Side-chain changes in a nanobody against a Bacillota SGNH hydrolase-type esterase domain-containing protein

Target sequence: MKKHIVCFGDSNTHGYCARTGGRFGEEQRWTCLLQNKLGEEYLIIEEGLSGRTTCFSDPIHEGLNGLEYIYPCLMSHEPVDLLVIMLGTNDTKERFGSSAACIALGLKRLVQKAMATVDCWRGGRANILIVTPQNIHPNYARTEIAETMGAGCAQKSEKLAEEFRKIAELMGCHYLDGNKVITAEPNDIDYMHLTEQGHWQLAEALAEDIREILS

Starting nanobody (VHH): EVQLLESGGGEVQPGGSLRLSCAASGFTFSISILSWYRQAPGKQREWVSTIRLKGKTEYAESVKGRFTISRDNAKNTLYLQMSSLRAEDTAVYYCATSLSLSVDPTPEENFDYWGQGTLVTVKP

In silico complex, binder last:
Amino acid sequence: MKKHIVCFGDSNTHGYCARTGGRFGEEQRWTCLLQNKLGEEYLIIEEGLSGRTTCFSDPIHEGLNGLEYIYPCLMSHEPVDLLVIMLGTNDTKERFGSSAACIALGLKRLVQKAMATVDCWRGGRANILIVTPQNIHPNYARTEIAETMGAGCAQKSEKLAEEFRKIAELMGCHYLDGNKVITAEPNDIDYMHLTEQGHWQLAEALAEDIREILS
Amino acid sequence: EVQLLESGGGEVQPGGSLRLSCAASGFTFSISILSWYRQAPGKQREWVSTIRLKGKTEYAESVKGRFTISRDNAKNTLYLQMSSLRAEDTAVYYCATSLSLSVDPTPEENFDYWGQGTLVTVKP
């Protein structure tokens, strides 16, 4: 009887904590905060994987292509009442060579595959919330994470909100721009992962949206 | 492409009533929030009212009790029923929409698509 919400994302869904190199605890990361805020009528299903992309296969790290995993993910968690997608940060990596517009086409492809997984949806109707992740701060380029992210990620990330909003409109998905609800800056270690306050702010906004979508 | 077209504006005496309509197309109306804004001569555009997916409504303090926002998802149409009109209600009225559900509706920058506006004039 619980409403099942699959949170499909990357390190910022997994809860990577840049300060410790570990994972934010269950009283800190937004997926767990969201579960607490929504209560027992909801089940928040964590599907955050550090490094996950919308559709790009990473030659250095296997298993990170969201498009390849979305089918078994959704079917394993049936029945699904809502799929929340927060991806795009890792798609900006220089080695993928993609523009923000191409990243949005990757998101579109992922959404199409999720919608086409018809047997997972409670009531047979796909229900998807696209979340634009918090922008990468330009200072990431001065940190150690730049070695794996490469150049240009902050500039690409700044363009994702407009592109993802267009995809949400096209596909009939709900939409939330993380940048409009997360006012805390990214952490000052790598400038791209959420702080504890950022996690809390995102959980607050998502709880409000999810209650409206699923009530 | 998203289109919003307001209609129903005109001249009215103080205490009178008008009903504004906003015909929408090019997006999924039923999953969007919808708002009315207004801009009086020489003033900034200000928020009037918002209606959410399941019909929850919000109103600016200046119009509470006099204006009623409603939506018809089958006709893709937003309405504003205005009553007890005052001279200070004279303005161009705009409809706007957003897919973002949790945003504060007061700042106009939180809405992505806007109509052209319809003029409401309340005689002195």
């Amino acid at each position: 009887m619980k409403k099942h919400i699959v949170c499909f994302g990357d390190s910022n869904t997994h809860g990577y904590c840049a300060r410790t190199g570990g994972r934010f605890g269950e009283e800190q990361r937004w997926t767990c905060l969201l579960q607490n805020k929504l209560g027992e009528e909801y089940l928040i299903i964590e599907e955050g994987l550090s490094g996950r992309t919308t559709c790009f296969s990473d030659p250095i790290h296997e298993g990170l292509n969201g498009l390849e995993y979305i089918y078994p993910c959704l079917m394993s968690h049936e029945p699904v009442d809502l799929l929340v997608i927060m991806l795009g940060t890792n798609d900006t990596k220089e080695r993928f060579g993609s523009s923000a517009a191409c990243i949005a086409l990757g998101l579109k492809r992922l959404v199409q595959k999720a919608m086409a997984t018809v047997d997972c949806w409670r009531g047979g109707r796909a229900n998807i919330l696209i979340v634009t992740p918090q922008n990468i701060h330009p200072n990431y380029a001065r940190t150690e994470i730049a070695e794996t992210m490469g150049a240009g990620c902050a500039q690409k990330s700044e363009k994702l909100a407009e592109e993802f909003r267009k995809i949400a409109e096209l596909m009939g998905c709900h939409y939330l721009d993380g940048n409009k609800v997360i006012t805390a800056e990214p952490n000052d270690i790598d400038y791209m992962h959420l702080t504890e306050q950022g996690h809390w702010q995102l959980a607050e906004a998502l709880a409000e949206d999810i209650r409206e979508i699923l009530s | 492409e998203v289109q919003l077209l307001e209609s129903g504006g005109g001249e009215v005496q103080p205490g009178g009533s008008l009903r504004l309509s906003c015909a929408a197309s090019g997006f999924t109306f039923s999953i969007s929030i919808l708002s009315w804004y207004r801009q009086a001569p020489g003033k900034q555009r200000e928020w009037v009212s918002t209606i959410r997916l399941k019909g929850k409504t919000e109103y600016a303090e200046s119009v509470k009790g006099r204006f009623t926002i409603s939506r018809d998802n089958a006709k893709n149409t937003l309405y504003l029923q205005m009553s007890s009109l005052r001279a200070e209600d004279t303005a161009v009225y705009y409809c706007a929409t957003s897919l973002s559900l949790s945003v504060d509706p007061t700042p106009e920058e939180n809405f992505d698509y806007w109509g052209q506006g319809t003029l409401v004039t309340v005689k002195p």

The modelled site combined a target helix carrying Arg165, Ala168 and Glu169, a loop and strand running from Gly172 to Leu176, and a helical stretch carrying Ala205, Glu208, Asp209, Glu212 and Ile213. In the starting nanobody, Ile31 of CDR1 lay against the loop, Arg52 and Leu53 of CDR2 held target Glu212, and CDR3 reached across both helical regions.

Numbering is sequential along each chain and follows no antibody scheme; the binder has 124 residues, so any higher number belongs to the target. All structures and outcomes here came from computation, with nothing measured at the bench. Each variant was made from the best design so far, called the incumbent.

1. Versus the starting design, p.Ile31Asn was predicted to bind about equally well. In CDR1, Ile31 had packed against target Gly172, Cys173 and His174, whereas the polar asparagine only grazed them. New contacts from binder Lys54 to target Glu212, and from Ser100 to target Leu176 and the Asp177 backbone, may have offset the loss. The start remained the incumbent.

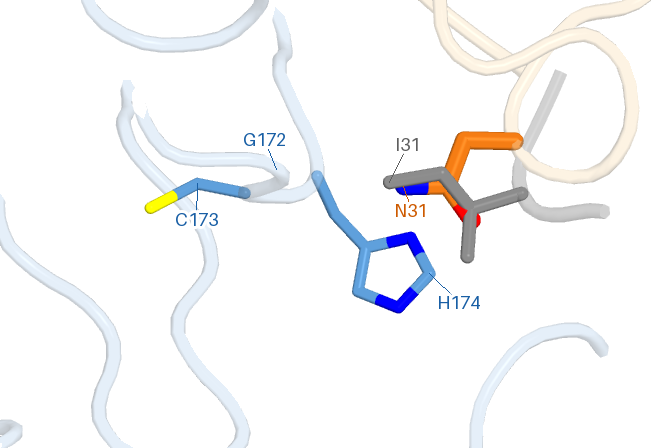
The p.Ile31Asn change, with the old side chain in gray, the new one in orange, and target Gly172, Cys173 and His174 in blue. These views use one predicted model apiece and draw its polar contacts as dashes; the text goes by what most predictions agree on, which may be fewer bonds.

2. With p.Leu99Met, the target was expected to be held more weakly. Leu99 in CDR3 had rested on target Ala168, Glu169 and Tyr175, and methionine lost the Ala168 contact. Binder Ser102 also lost its backbone hydrogen bond to target Asp209, although Leu101 gained packing there. Branched leucine probably fitted this patch better than a flexible, linear chain, and it stayed.

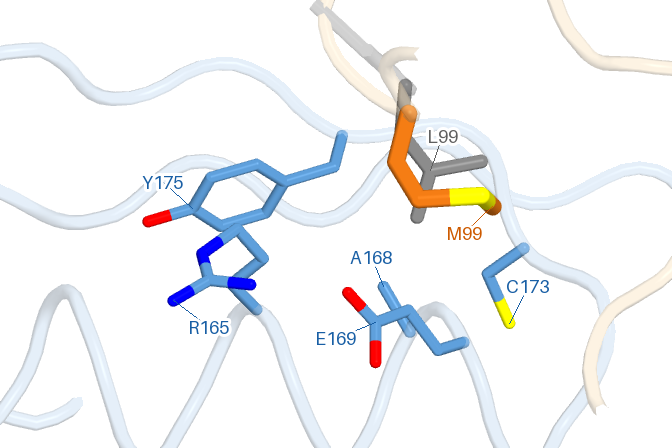
The p.Leu99Met change beside target Arg165, Ala168, Glu169, Cys173 and Tyr175.

3. The p.Ser102Arg variant was a keeper, with better predicted binding. Serine at this CDR3 position had hydrogen-bonded to target Asp209. Arginine instead formed salt bridges with Glu208 and Asp209 and packed against Leu176, Ala205 and Asp209, while binder Leu101 also gained contact with Asp209. A long aliphatic stem with a positive tip plausibly suited a surface where nonpolar residues adjoined acidic ones.

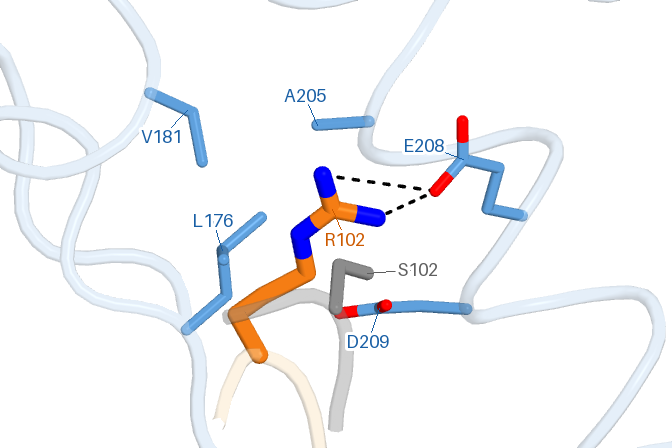
The p.Ser102Arg change with target Leu176, Val181, Ala205, Glu208 and Asp209.

4. Adding p.Arg102Ile to the binder was predicted to weaken binding. Arginine's salt bridges and packing disappeared, and isoleucine found no lasting contact with the target. It was uncharged and probably too short to reach the same surface. Arg102 was retained.

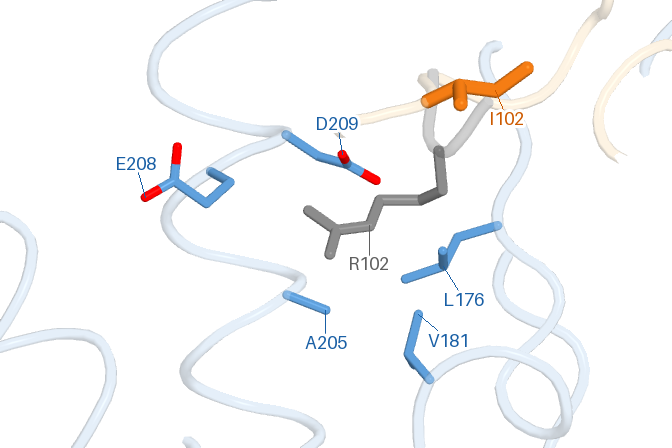
The p.Arg102Ile change with target Leu176, Val181, Ala205, Glu208 and Asp209.

5. Against the incumbent, p.Arg102Tyr was computed to bind worse. Tyrosine leaned on target Lys180 and replaced none of arginine's contacts around Glu208 and Asp209. Size alone apparently could not substitute for a positive charge, so Arg102 stayed.

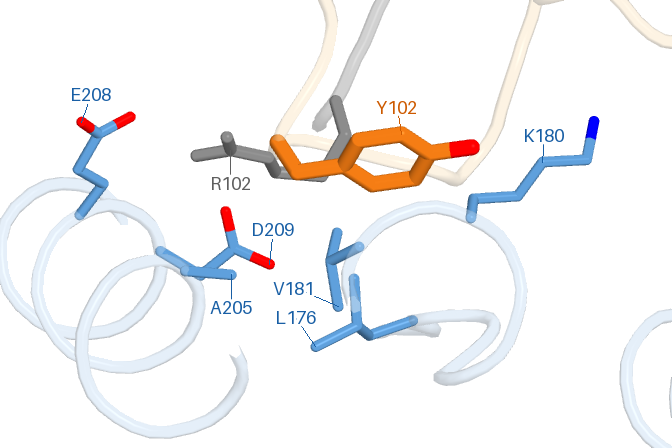
The p.Arg102Tyr change among target Leu176, Lys180, Val181, Ala205, Glu208 and Asp209.

6. With p.Leu101Tyr, the expected hold on the target was far weaker. Leu101 in CDR3 had nestled against target Asp209, Glu212 and Ile213. The tyrosine variant could not be placed reliably on the target, leaving no new contacts to interpret. Either the ring's bulk or its hydroxyl might have been responsible, and the change was dropped.

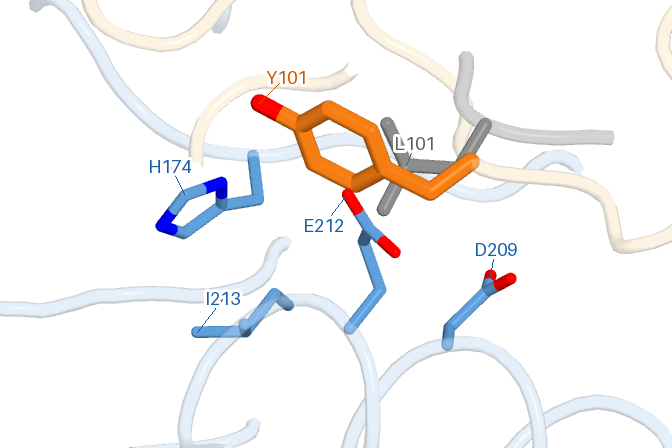
The p.Leu101Tyr change near target His174, Asp209, Glu212 and Ile213.

7. The p.Tyr113Trp variant brought no real gain or loss in predicted binding. Tyr113 in CDR3 had hydrogen-bonded to target Arg165 and Glu169 and packed against Glu169; tryptophan kept only the packing. This suggested that those hydrogen bonds added little net benefit, or that the larger ring compensated for them. Tyrosine remained.

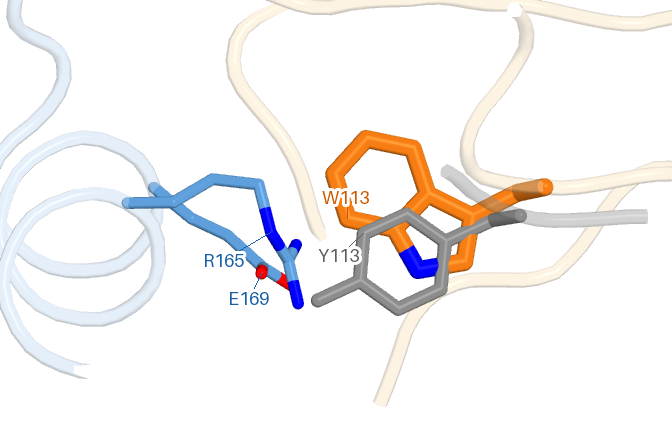
The p.Tyr113Trp change beside target Arg165 and Glu169.

8. Putting p.Leu101Phe into the binder made predicted binding far weaker. Where leucine had contacted target Asp209, Glu212 and Ile213, phenylalanine gave no trustworthy bound arrangement. Since it lacks tyrosine's hydroxyl, the size or rigid shape of the ring became the likelier problem in both variants. Leu101 stayed.

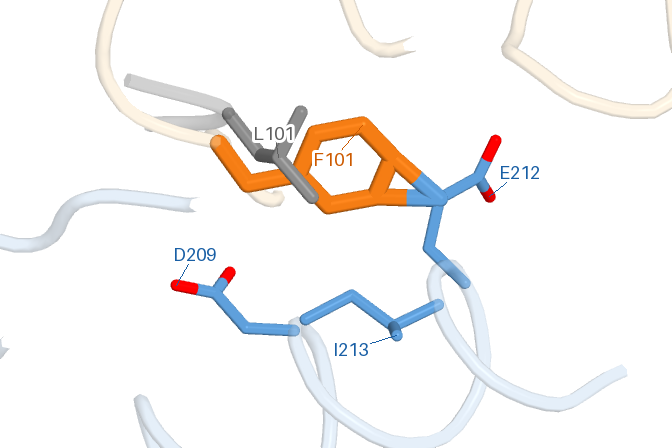
The p.Leu101Phe change near target Asp209, Glu212 and Ile213.

9. Versus the incumbent, p.Ser100His was modelled as binding about equally well. Ser100 in CDR3 had only brushed target Tyr175. Histidine packed against Tyr175, Leu176, Asp177 and Lys180 and hydrogen-bonded to the Asp177 backbone. The added contacts brought no advantage, perhaps because stripping water from a polar ring carries its own cost. The change was not kept.

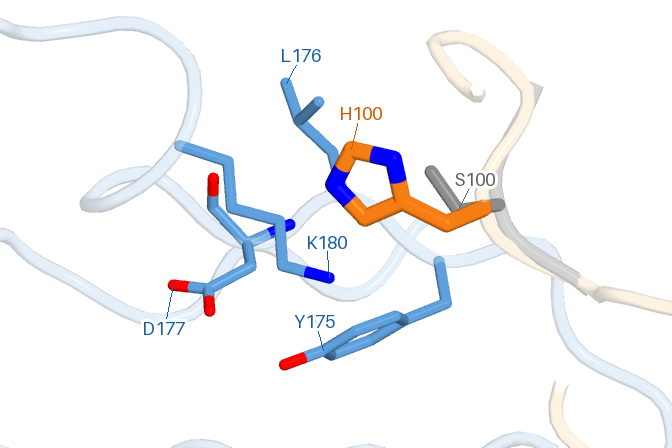
The p.Ser100His change with target Tyr175, Leu176, Asp177 and Lys180.

10. With p.Leu101Arg, the target was predicted to be held far more weakly. Leucine's packing gave way to a complex too uncertain to read. Target Asp209 and Glu212 were potential charge partners, but leucine had also touched nonpolar Ile213. Together with the aromatic variants, this pointed to a snug space suited to a compact aliphatic side chain. The incumbent stood.

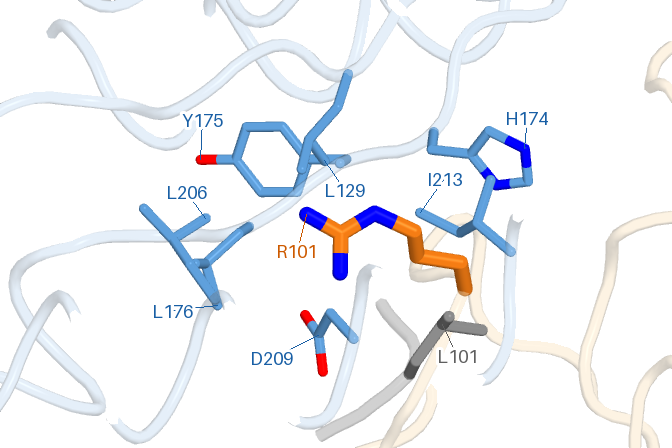
The p.Leu101Arg variant laid onto the earlier design's pose, with target Leu129, His174, Tyr175, Leu176, Leu206, Asp209 and Ile213.

11. The p.Ile31Asn variant, now made with Arg102 present, was a keeper that bound better in the prediction. Isoleucine's packing on target Gly172 and Cys173 was replaced by hydrogen bonds to their backbone, while contact with His174 persisted. Binder Arg102 also gained a hydrogen bond to the target's Ala205 backbone. An amide suits exposed backbone when the geometry allows, so Arg102 may have seated the binder in a way that let a previously neutral change pay off.

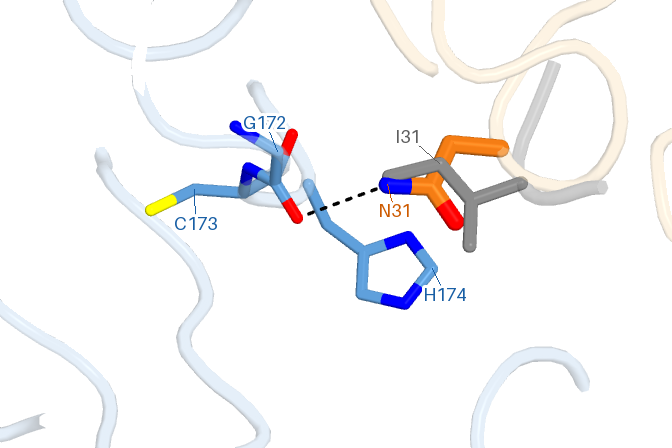
The p.Ile31Asn change beside target Gly172, Cys173 and His174.

12. Adding p.Asp112Gln was computed to make binding far weaker. Asp112 in CDR3 had formed a salt bridge with target Arg165, and neutral glutamine merely packed against it. Binder Arg102 lost its hydrogen bond to the Ala205 backbone, while Tyr113 gained one to Arg165. The charge pair seemed hard to replace with neutral contacts, and Asp112 was retained.

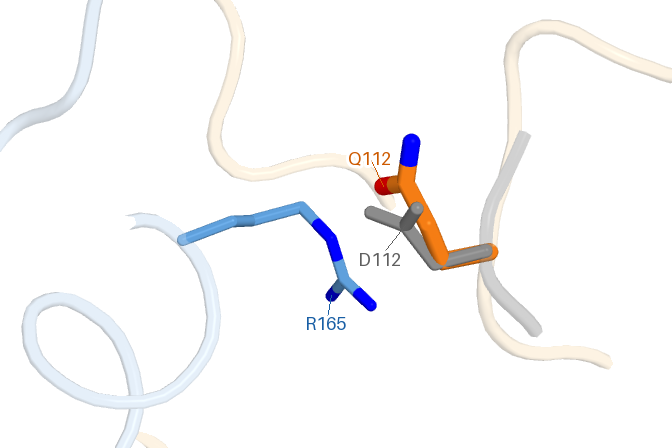
The p.Asp112Gln change next to target Arg165.

13. Compared with the incumbent, p.Ser32His was predicted to bind better. Ser32 in CDR1 had made no stable target contact, whereas histidine packed against Glu169 and hydrogen-bonded to it. The same glutamate gained packing from binder Phe27 and a backbone hydrogen bond from Thr28, though it lost packing from Tyr113. Histidine's longer reach apparently helped CDR1 gather around Glu169, and the change was carried forward.

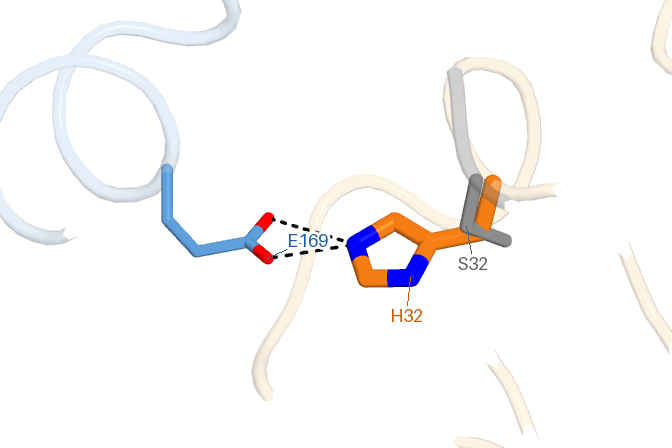
The p.Ser32His change next to target Glu169.

14. With p.Pro107Lys, the target was expected to be held about as tightly as before. Neither residue at this CDR3 position made a persistent target contact, although binder Arg102 picked up packing on Asp209 and Tyr113 on Glu169. A positive charge with no partner in reach seemed to offer little, even against an acidic site. Proline stayed.

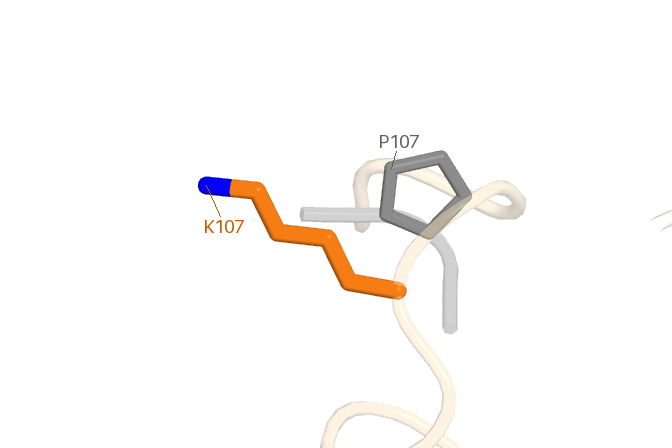
The p.Pro107Lys change, with no target residue close enough to be drawn.

15. The p.Leu99Tyr variant was one to drop, with far worse predicted binding. Tyrosine kept contact with target Tyr175 but traded Ala168 and Glu169 for Arg165. The hydrogen bonds from binder Thr28 and His32 to Glu169 disappeared, as did the salt bridge from Asp112 to Arg165. The larger ring probably displaced its neighbours, spreading the damage well beyond its own position.

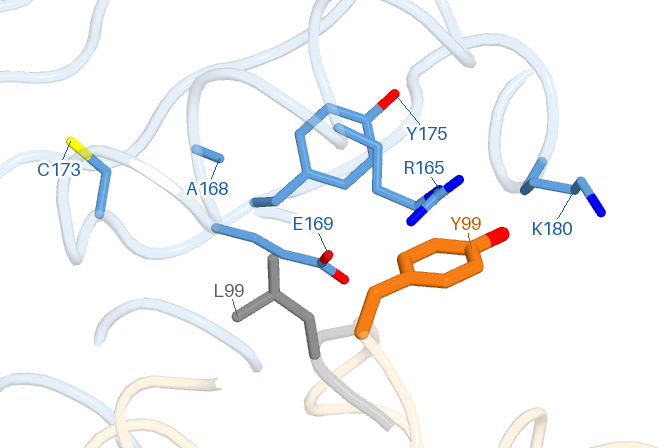
The p.Leu99Tyr change among target Arg165, Ala168, Glu169, Cys173, Tyr175 and Lys180.

The best design was p.Ile31Asn + p.Ser32His + p.Ser102Arg, which had a confidently modelled interface and was predicted to bind far better than the start.

Final sequence: EVQLLESGGGEVQPGGSLRLSCAASGFTFSNHILSWYRQAPGKQREWVSTIRLKGKTEYAESVKGRFTISRDNAKNTLYLQMSSLRAEDTAVYYCATSLSLRVDPTPEENFDYWGQGTLVTVKP

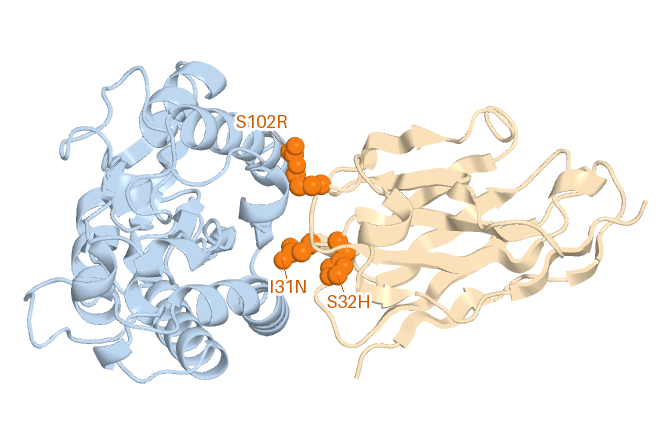
The whole final complex, with the target in pale blue, the binder in pale orange and the side chains that differ from the start as orange spheres.

Overall, the predictions favored a compact nonpolar centre flanked by well-placed charges. In CDR3, that meant Leu99 against target Ala168, Glu169 and Tyr175, and Leu101 against target Asp209 and Ile213. Position 102 did best with long, positive arginine reaching target Glu208 and Asp209, and position 112 with negative aspartate facing target Arg165. In CDR1, they favored hydrogen-bonding side chains: His32 at target Glu169 and, with Arg102 present, Asn31 at the target's Gly172 backbone. Binder Arg52 and Leu53 still held target Glu212 but were never varied, and position 113 accepted either tyrosine or tryptophan.

The predictions argued most strongly against aromatic rings at binder positions 99 and 101, arginine at 101, and losing the charge at 112. Methionine at 99 and the uncharged residues tried at 102 were also disfavored, while extra contacts at 100 and an unpartnered charge at 107 brought no expected gain.